Nanobody design against ribonuclease VapC

The target is VapC, a ribonuclease of the kind found in bacterial toxin–antitoxin systems. The site is a mostly helical surface with adjoining loops, where small hydrophobic side chains lie among histidines and charged residues.

Target sequence, possibly a single domain of the protein: MRALLDVNVLIALLDAAHIHHRAAHHWLAQQSDGWATCPITVNGCLRILSQPGYPGALPIADIAGRLTDATDSRSHAFWPDSLDLLHNNSLDWTKVIGHRQITDVYLLALAVDHDGCFATFDRRIQHKVLHSAREEHLIMIPGR

Starting binder, a nanobody of 112 residues: EVQLVESGGGLVQAGGSLRLSCVASGITSPNGMRAWYRQPPGNERDWVATIWSGGTFYADSVKGRFTVSRDNAKNTLYLQMNSLEPEDTATYYCWDNYNHIWGQGTLVTVSS

Structure prediction before any mutation:
């Protein structure tokens, strides 16, 4: 399955000092089914890495250049913002119990809609929040 | 179809140097990510170094000893390996992000 990479994976990929930098590169090189980005993950990566409080924060243009170079790949797909969670028959809102899960729910739903998976270092949700999702649709990347 | 061909591996004594080359037979991105990996005998493939337009990145085990570079006119990726140690013994693979392909590998053996 093509993997939509969470913001924390993109950050690790682009930041050589990140504790998961090696794991992100290794995982990307092993992902023969390809990977994806979307507006939320691109914007999130640009915002976080450019924040003055981020250790070794970079100019926005440098981060955009790095991400442009990484996404210039035949194995990369861009997935546009195409879902309305409020009208999704598969989503069980009673299983979304924390405000910090909302973005991950959307990213999982977007990945399932593309017959792909959502890959992250930090699993905050269970796939059962979506009736259409199975265990294989939510991937926790091993750190380090 | 794009192919990657590594060369420059061989037997070398500890403390020696080798330069690996990886020639691509087709289109790659001139600013794209390219990398070296290595597979020690009986172990999994492990990341060594990455080059892209924003710079170079190295695994801690090779920092200061290895240098990744490229020549876009020759469509070639290089790995200069200095101060080689027996632990550097592995099959070295190049990887290209644009095509998501691997080379066949070149064996490096470092004897004590």

Residues are numbered sequentially along each chain, not by an antibody scheme. All structures and changes in binding described here come from computation, not experiment. Every mutation is in the binder, and each variant is compared with the reference, the best design up to that point.

The first variant is F57Y/N97S. In CDR2, Phe57 rests against target Ala16, while Asn97 in CDR3 hydrogen bonds to the backbone of target Ala70 and, through its own backbone, to Ser73. The pair is predicted to weaken binding greatly. Tyr57 still meets Ala16, but Ser97 keeps only the Ser73 bond. Serine may be too short to reach Ala70, though the effects of the two mutations cannot be separated.

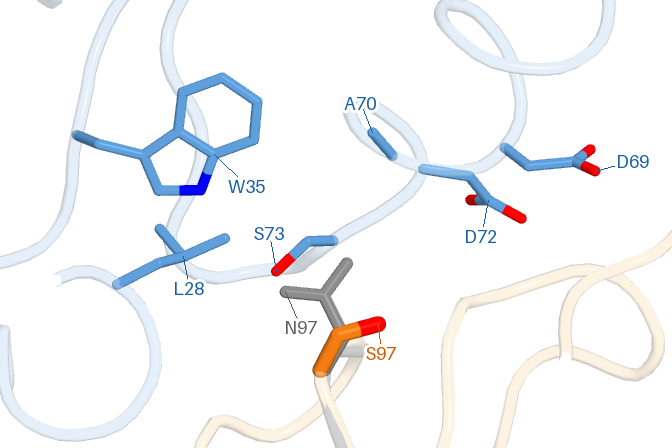
N97S beside target Ala70, Ser73 and their neighbors, with the old side chain gray, the new one orange and target residues blue. Dashes in these pictures mark polar contacts in a single prediction; the description keeps to bonds found in a majority of the models.

T56P changes a CDR2 threonine that has no lasting contact with the target. Computed binding goes up, and this variant becomes the reference. Pro56 makes no steady contact either, but neighboring Phe57 gains one with target His21, while binder His100 loses one with Ser75. Proline restricts the backbone, so it may hold the loop in a useful shape.

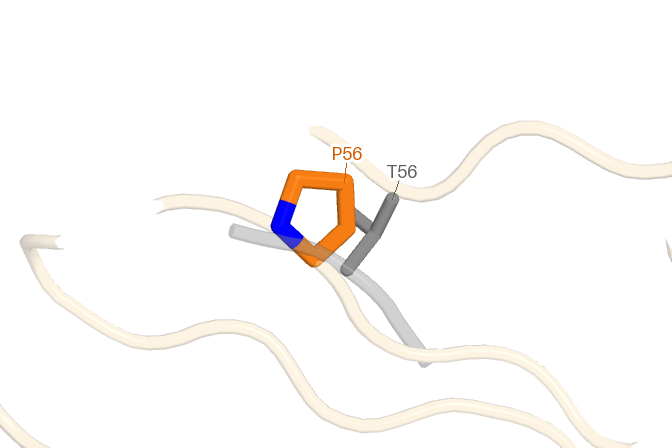
T56P, with no target residue near enough to be drawn.

N31Y replaces a CDR1 asparagine that only grazes target Asp69. The variant is a poorer predicted binder and is dropped. Tyrosine is just as marginal a contact, and the shifts seen with T56P at binder Phe57 and His100 reverse. The ring appears to add bulk without finding a surface to cover.

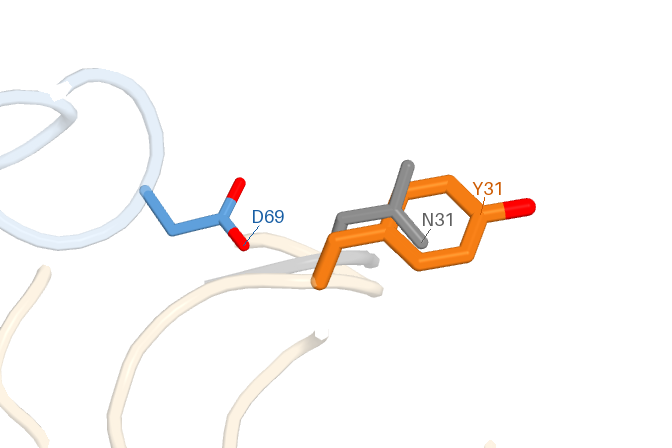
N31Y near target Asp69.

Y98F removes the hydroxyl from a CDR3 tyrosine that lies against target Asp72 and Arg74 and shares a backbone hydrogen bond with Arg74. Predicted binding is essentially unchanged, and the reference keeps tyrosine. Phenylalanine preserves these contacts, which suggests that the ring and main chain do the work.

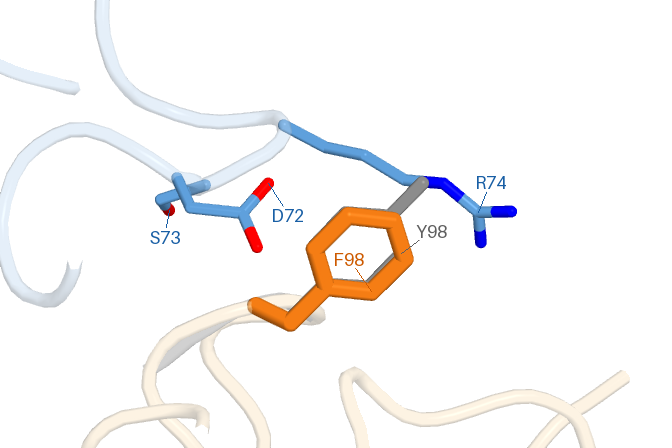
Y98F beside target Asp72, Ser73 and Arg74.

N97L puts a hydrophobic side chain of similar size in place of the asparagine bonded to target Ala70 and Ser73. Computed binding falls sharply. Leu97 packs against target Leu28, Trp35 and Ala70, and its backbone bonds to Ser73 and Ser75, but it cannot hydrogen bond through its side chain. The framework gains bonds to target His25 and His26, while binder Met33, Ser53 and Phe57 lose contacts. Added packing seems a poor exchange for the bond to Ala70.

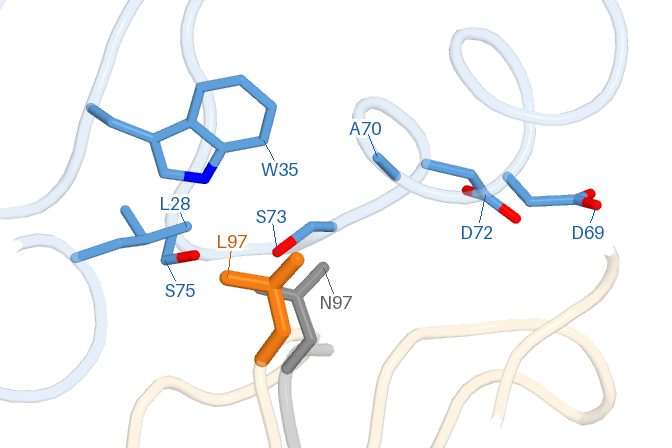
N97L among target Leu28, Trp35, Ala70, Ser73 and Ser75.

S53V alters a CDR2 serine that hydrogen bonds to target Asp69 through both its side chain and its backbone. This variant is predicted to bind much worse. Valine retains the backbone bond but sets a nonpolar group against the aspartate, probably depriving the carboxylate of a polar partner.

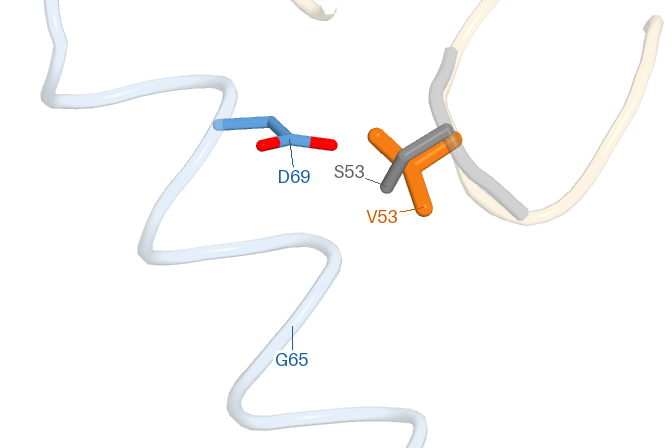
S53V next to target Gly65 and Asp69.

W95Y/Y98W swaps two aromatic residues in CDR3: Trp95, which covers target Leu28 and Ala29, and Tyr98, which lies along Asp72 and Arg74. The result is a far poorer predicted binder. No reliable model of the complex emerges, so there are no new contacts to interpret. A smaller ring at 95, a larger one at 98, or both could be responsible.

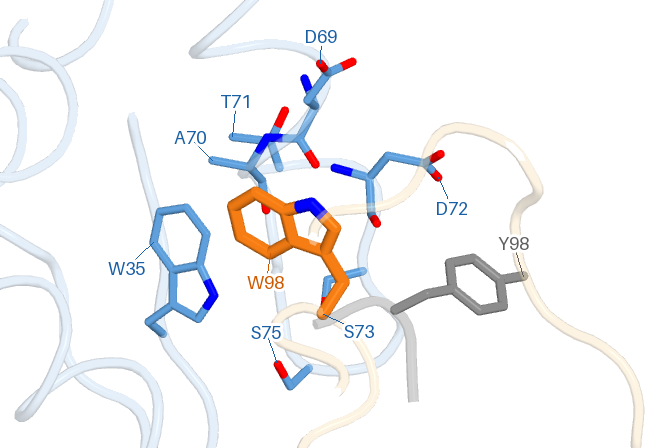
Y98W, overlaid on the reference pose, near target Trp35, Asp72, Ser73 and Ser75.

S53P introduces proline at the serine bonded to target Asp69. Predicted binding drops steeply. Proline has neither a hydroxyl nor a backbone NH, so it merely touches the aspartate, and binder Met33 also loses contact with target Ala70. As with valine, the likely cost is lost hydrogen bonding.

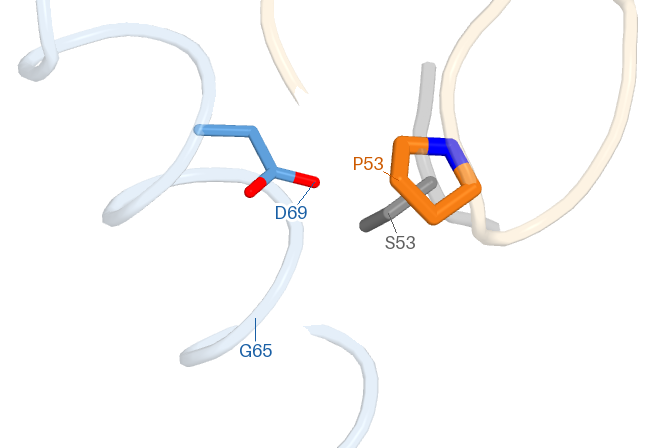
S53P next to target Gly65 and Asp69.

N97G removes the side chain that reaches the backbone of target Ala70. The mutation is predicted to weaken binding. The main-chain bond to Ser73 survives, but the Ala70 bond goes, and contacts in CDR1 and CDR2 rearrange. This again points to a role for the asparagine amide, although the contacts do not explain why glycine costs less than leucine.

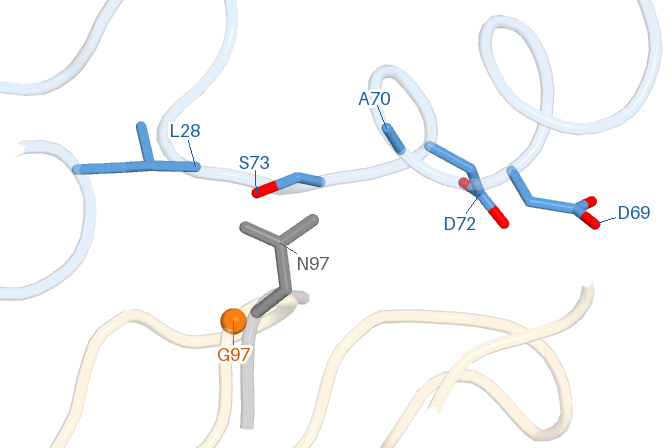
N97G near target Leu28, Ala70 and Ser73.

S53N/F57G changes both the serine that engages target Asp69 and the phenylalanine that, in this reference, touches Ala16, His21 and Arg66. Computed binding goes down. Asn53 holds Asp69 only through its backbone, and Gly57 has no stable contact at all. Either loss could contribute.

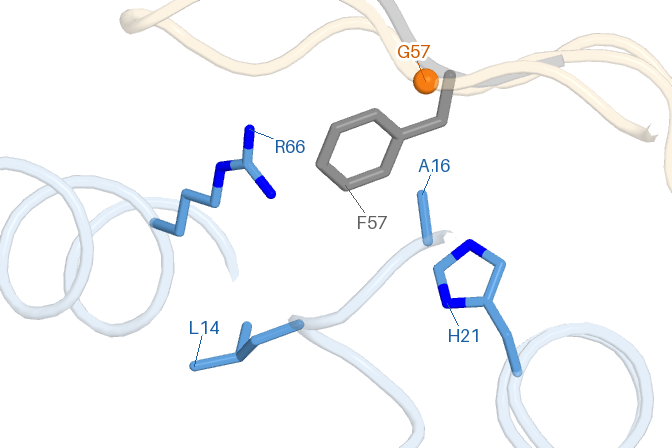
F57G near target Leu14, Ala16, His21 and Arg66.

N97P places proline at the asparagine linking CDR3 to target Ala70 and Ser73. The variant is predicted to bind far worse, and its placement on the target is too uncertain to read contacts from. Proline lacks the side-chain amide and constrains the main chain, so it may disturb both links.

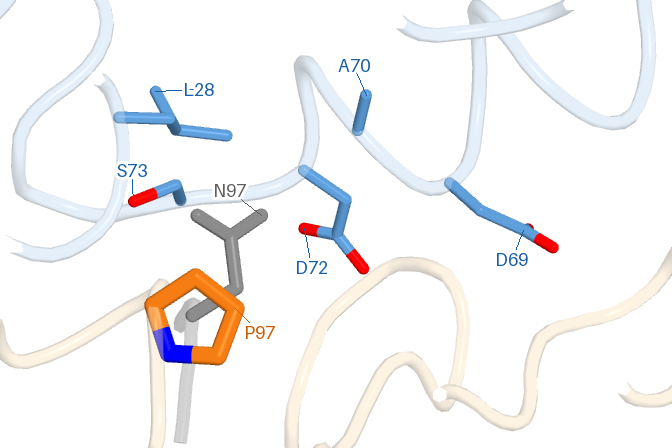
N97P, overlaid on the reference pose, near target Leu28, Ala70 and Ser73.

H100L replaces a CDR3 histidine that hydrogen bonds to the backbone of target Ala29 and Gln31 and nestles against these residues and Ser32. A large fall in computed binding follows. Leucine gives up all of those contacts and touches Ser75 instead, and binder Thr50 loses a bond to target His25. The exposed backbone at this helix end probably needs a polar partner.

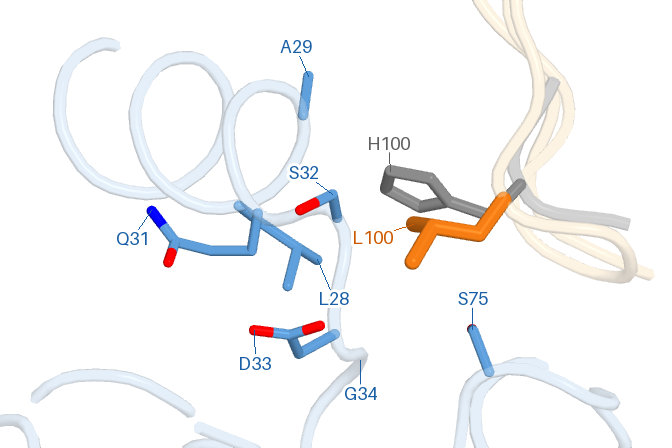
H100L near target Ala29, Gln31, Ser32 and Ser75.

W95L shrinks the tryptophan lying over target Leu28 and Ala29. This is predicted to weaken binding severely, and it yields no dependable pose. With no second mutation involved, the result suggests that hydrophobicity alone is insufficient and that the broad indole ring matters.

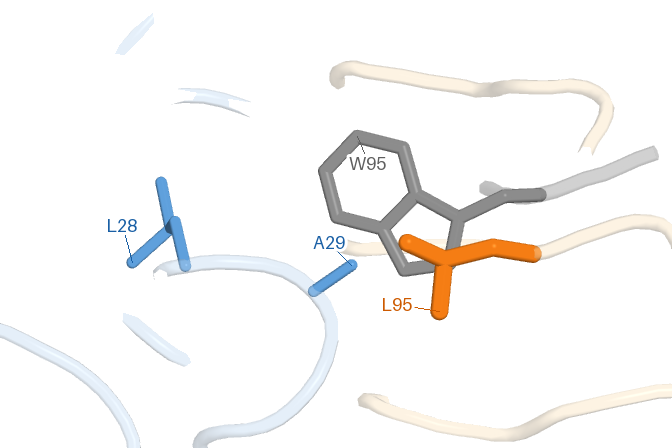
W95L beside target Leu28 and Ala29.

S53N is next tested alone, at the serine whose hydroxyl and backbone both bond to target Asp69. It is a poorer predicted binder, though less so than the valine and proline variants. Asn53 touches Asp69 and bonds to it through the side chain, but the backbone bond is missing. Serine's small size may be what allows both at once.

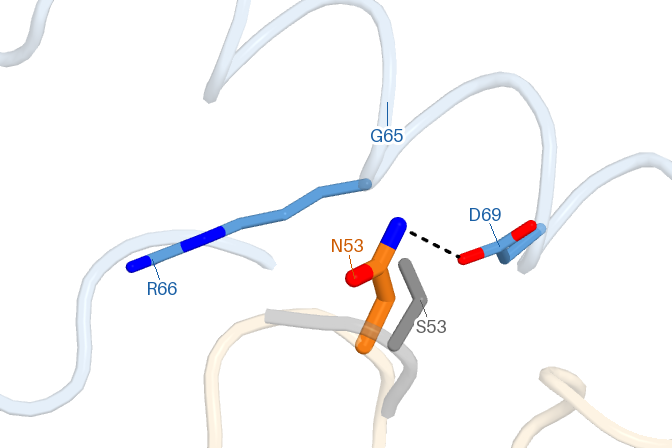
S53N beside target Gly65, Arg66 and Asp69.

G55R adds a long, positively charged side chain at a CDR2 glycine with no consistent target contact. The mutation is predicted to strengthen binding and joins T56P in the reference. Arg55 forms a salt bridge with target Asp62 and lies against Arg66. Binder Trp52 gains a bond to the Arg66 backbone, while Ser53 keeps only its side-chain bond to Asp69. The salt bridge plausibly outweighs the repulsion between the two arginines.

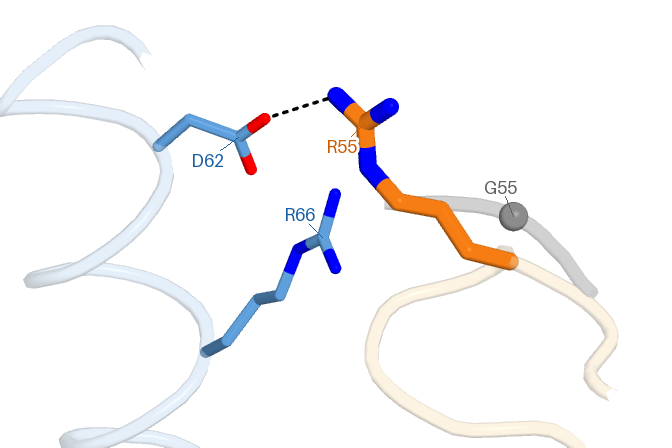
G55R with target Asp62 and Arg66.

W52L/F57D replaces two aromatic residues in CDR2. Trp52 contacts target Leu13, Leu14, Arg66 and Ala70 and bonds to the Arg66 backbone, while Phe57 now touches Ala16 and His21. Computed binding rises, and both mutations are carried forward. Leu52 fits against Arg66, Asp69 and Ala70, and Asp57 stays by Ala16 while forming a salt bridge with Arg66. The new negative charge may also ease the repulsion between target Arg66 and binder Arg55, but neither mutation is tested alone, so the gain belongs to the pair.

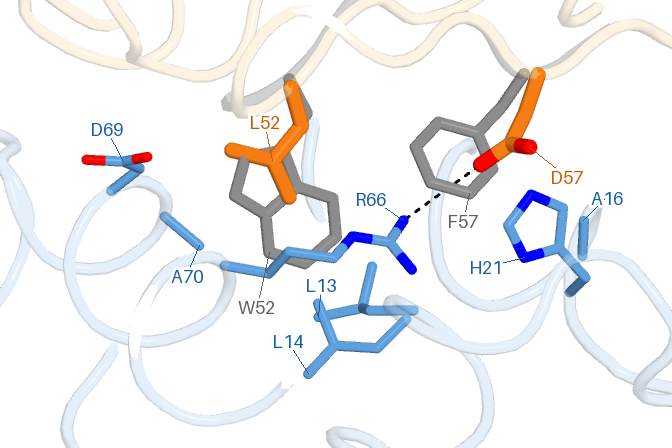
W52L/F57D among target Leu13, Leu14, Ala16, His21, Arg66, Asp69 and Ala70.

S53Q/H100S alters Ser53, which now touches target Arg66 and bonds to Asp69, and His100, which bonds to the Ala29 backbone and contacts Gln31 and Ser32. The variant is predicted to bind worse and is not kept. Gln53 still bonds to Asp69 and also reaches the backbone of target Gly65, but binder Arg55 loses its salt bridge, and Ser100 only skims Gln31 and Ser75. Glutamine may be too long and serine too short, with the share of each unknown.

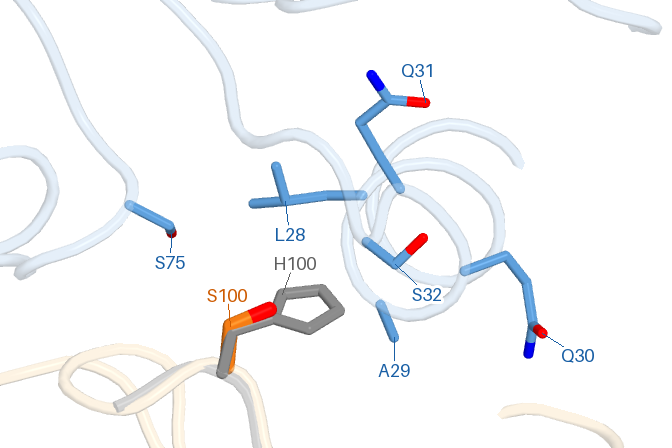
H100S near target Ala29, Gln31, Ser32 and Ser75.

The best design overall carries W52L/G55R/T56P/F57D, all in CDR2. It is predicted to bind far better than the starting nanobody, and its interface is modelled with confidence.

Final sequence: EVQLVESGGGLVQAGGSLRLSCVASGITSPNGMRAWYRQPPGNERDWVATILSGRPDYADSVKGRFTVSRDNAKNTLYLQMNSLEPEDTATYYCWDNYNHIWGQGTLVTVSS

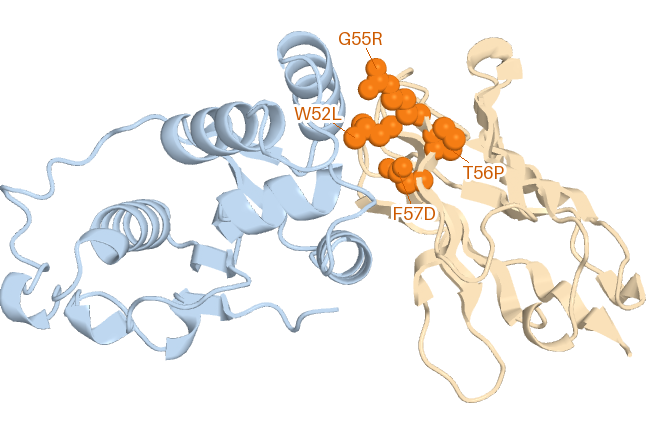
The final complex, with the target pale blue, the binder pale orange and side chains that differ from the start as orange spheres.

In CDR3, the predictions favor a large aromatic residue, Trp95, over target Leu28 and Ala29, and polar side chains that reach the target backbone: Asn97 at Ala70 and His100 at Ala29. Position 98 accepts tyrosine or phenylalanine against target Asp72 and Arg74. The binder framework also contributes, with Tyr37, Trp47 and Trp102 along the helix from target His21 to Ala29 and Asp46 paired with Arg22, although these positions are untested.

In CDR2, the predictions favor matching the target's charges, with Arg55 facing Asp62, Asp57 (together with Leu52) facing Arg66, and the small hydroxyl of Ser53 facing Asp69, supported by proline at 56. They disfavor a smaller side chain at 95, tyrosine at 31, and every replacement tried at 53, 97 and 100. Above all, they argue against putting leucine, valine or proline where a polar side chain hydrogen bonds to the target.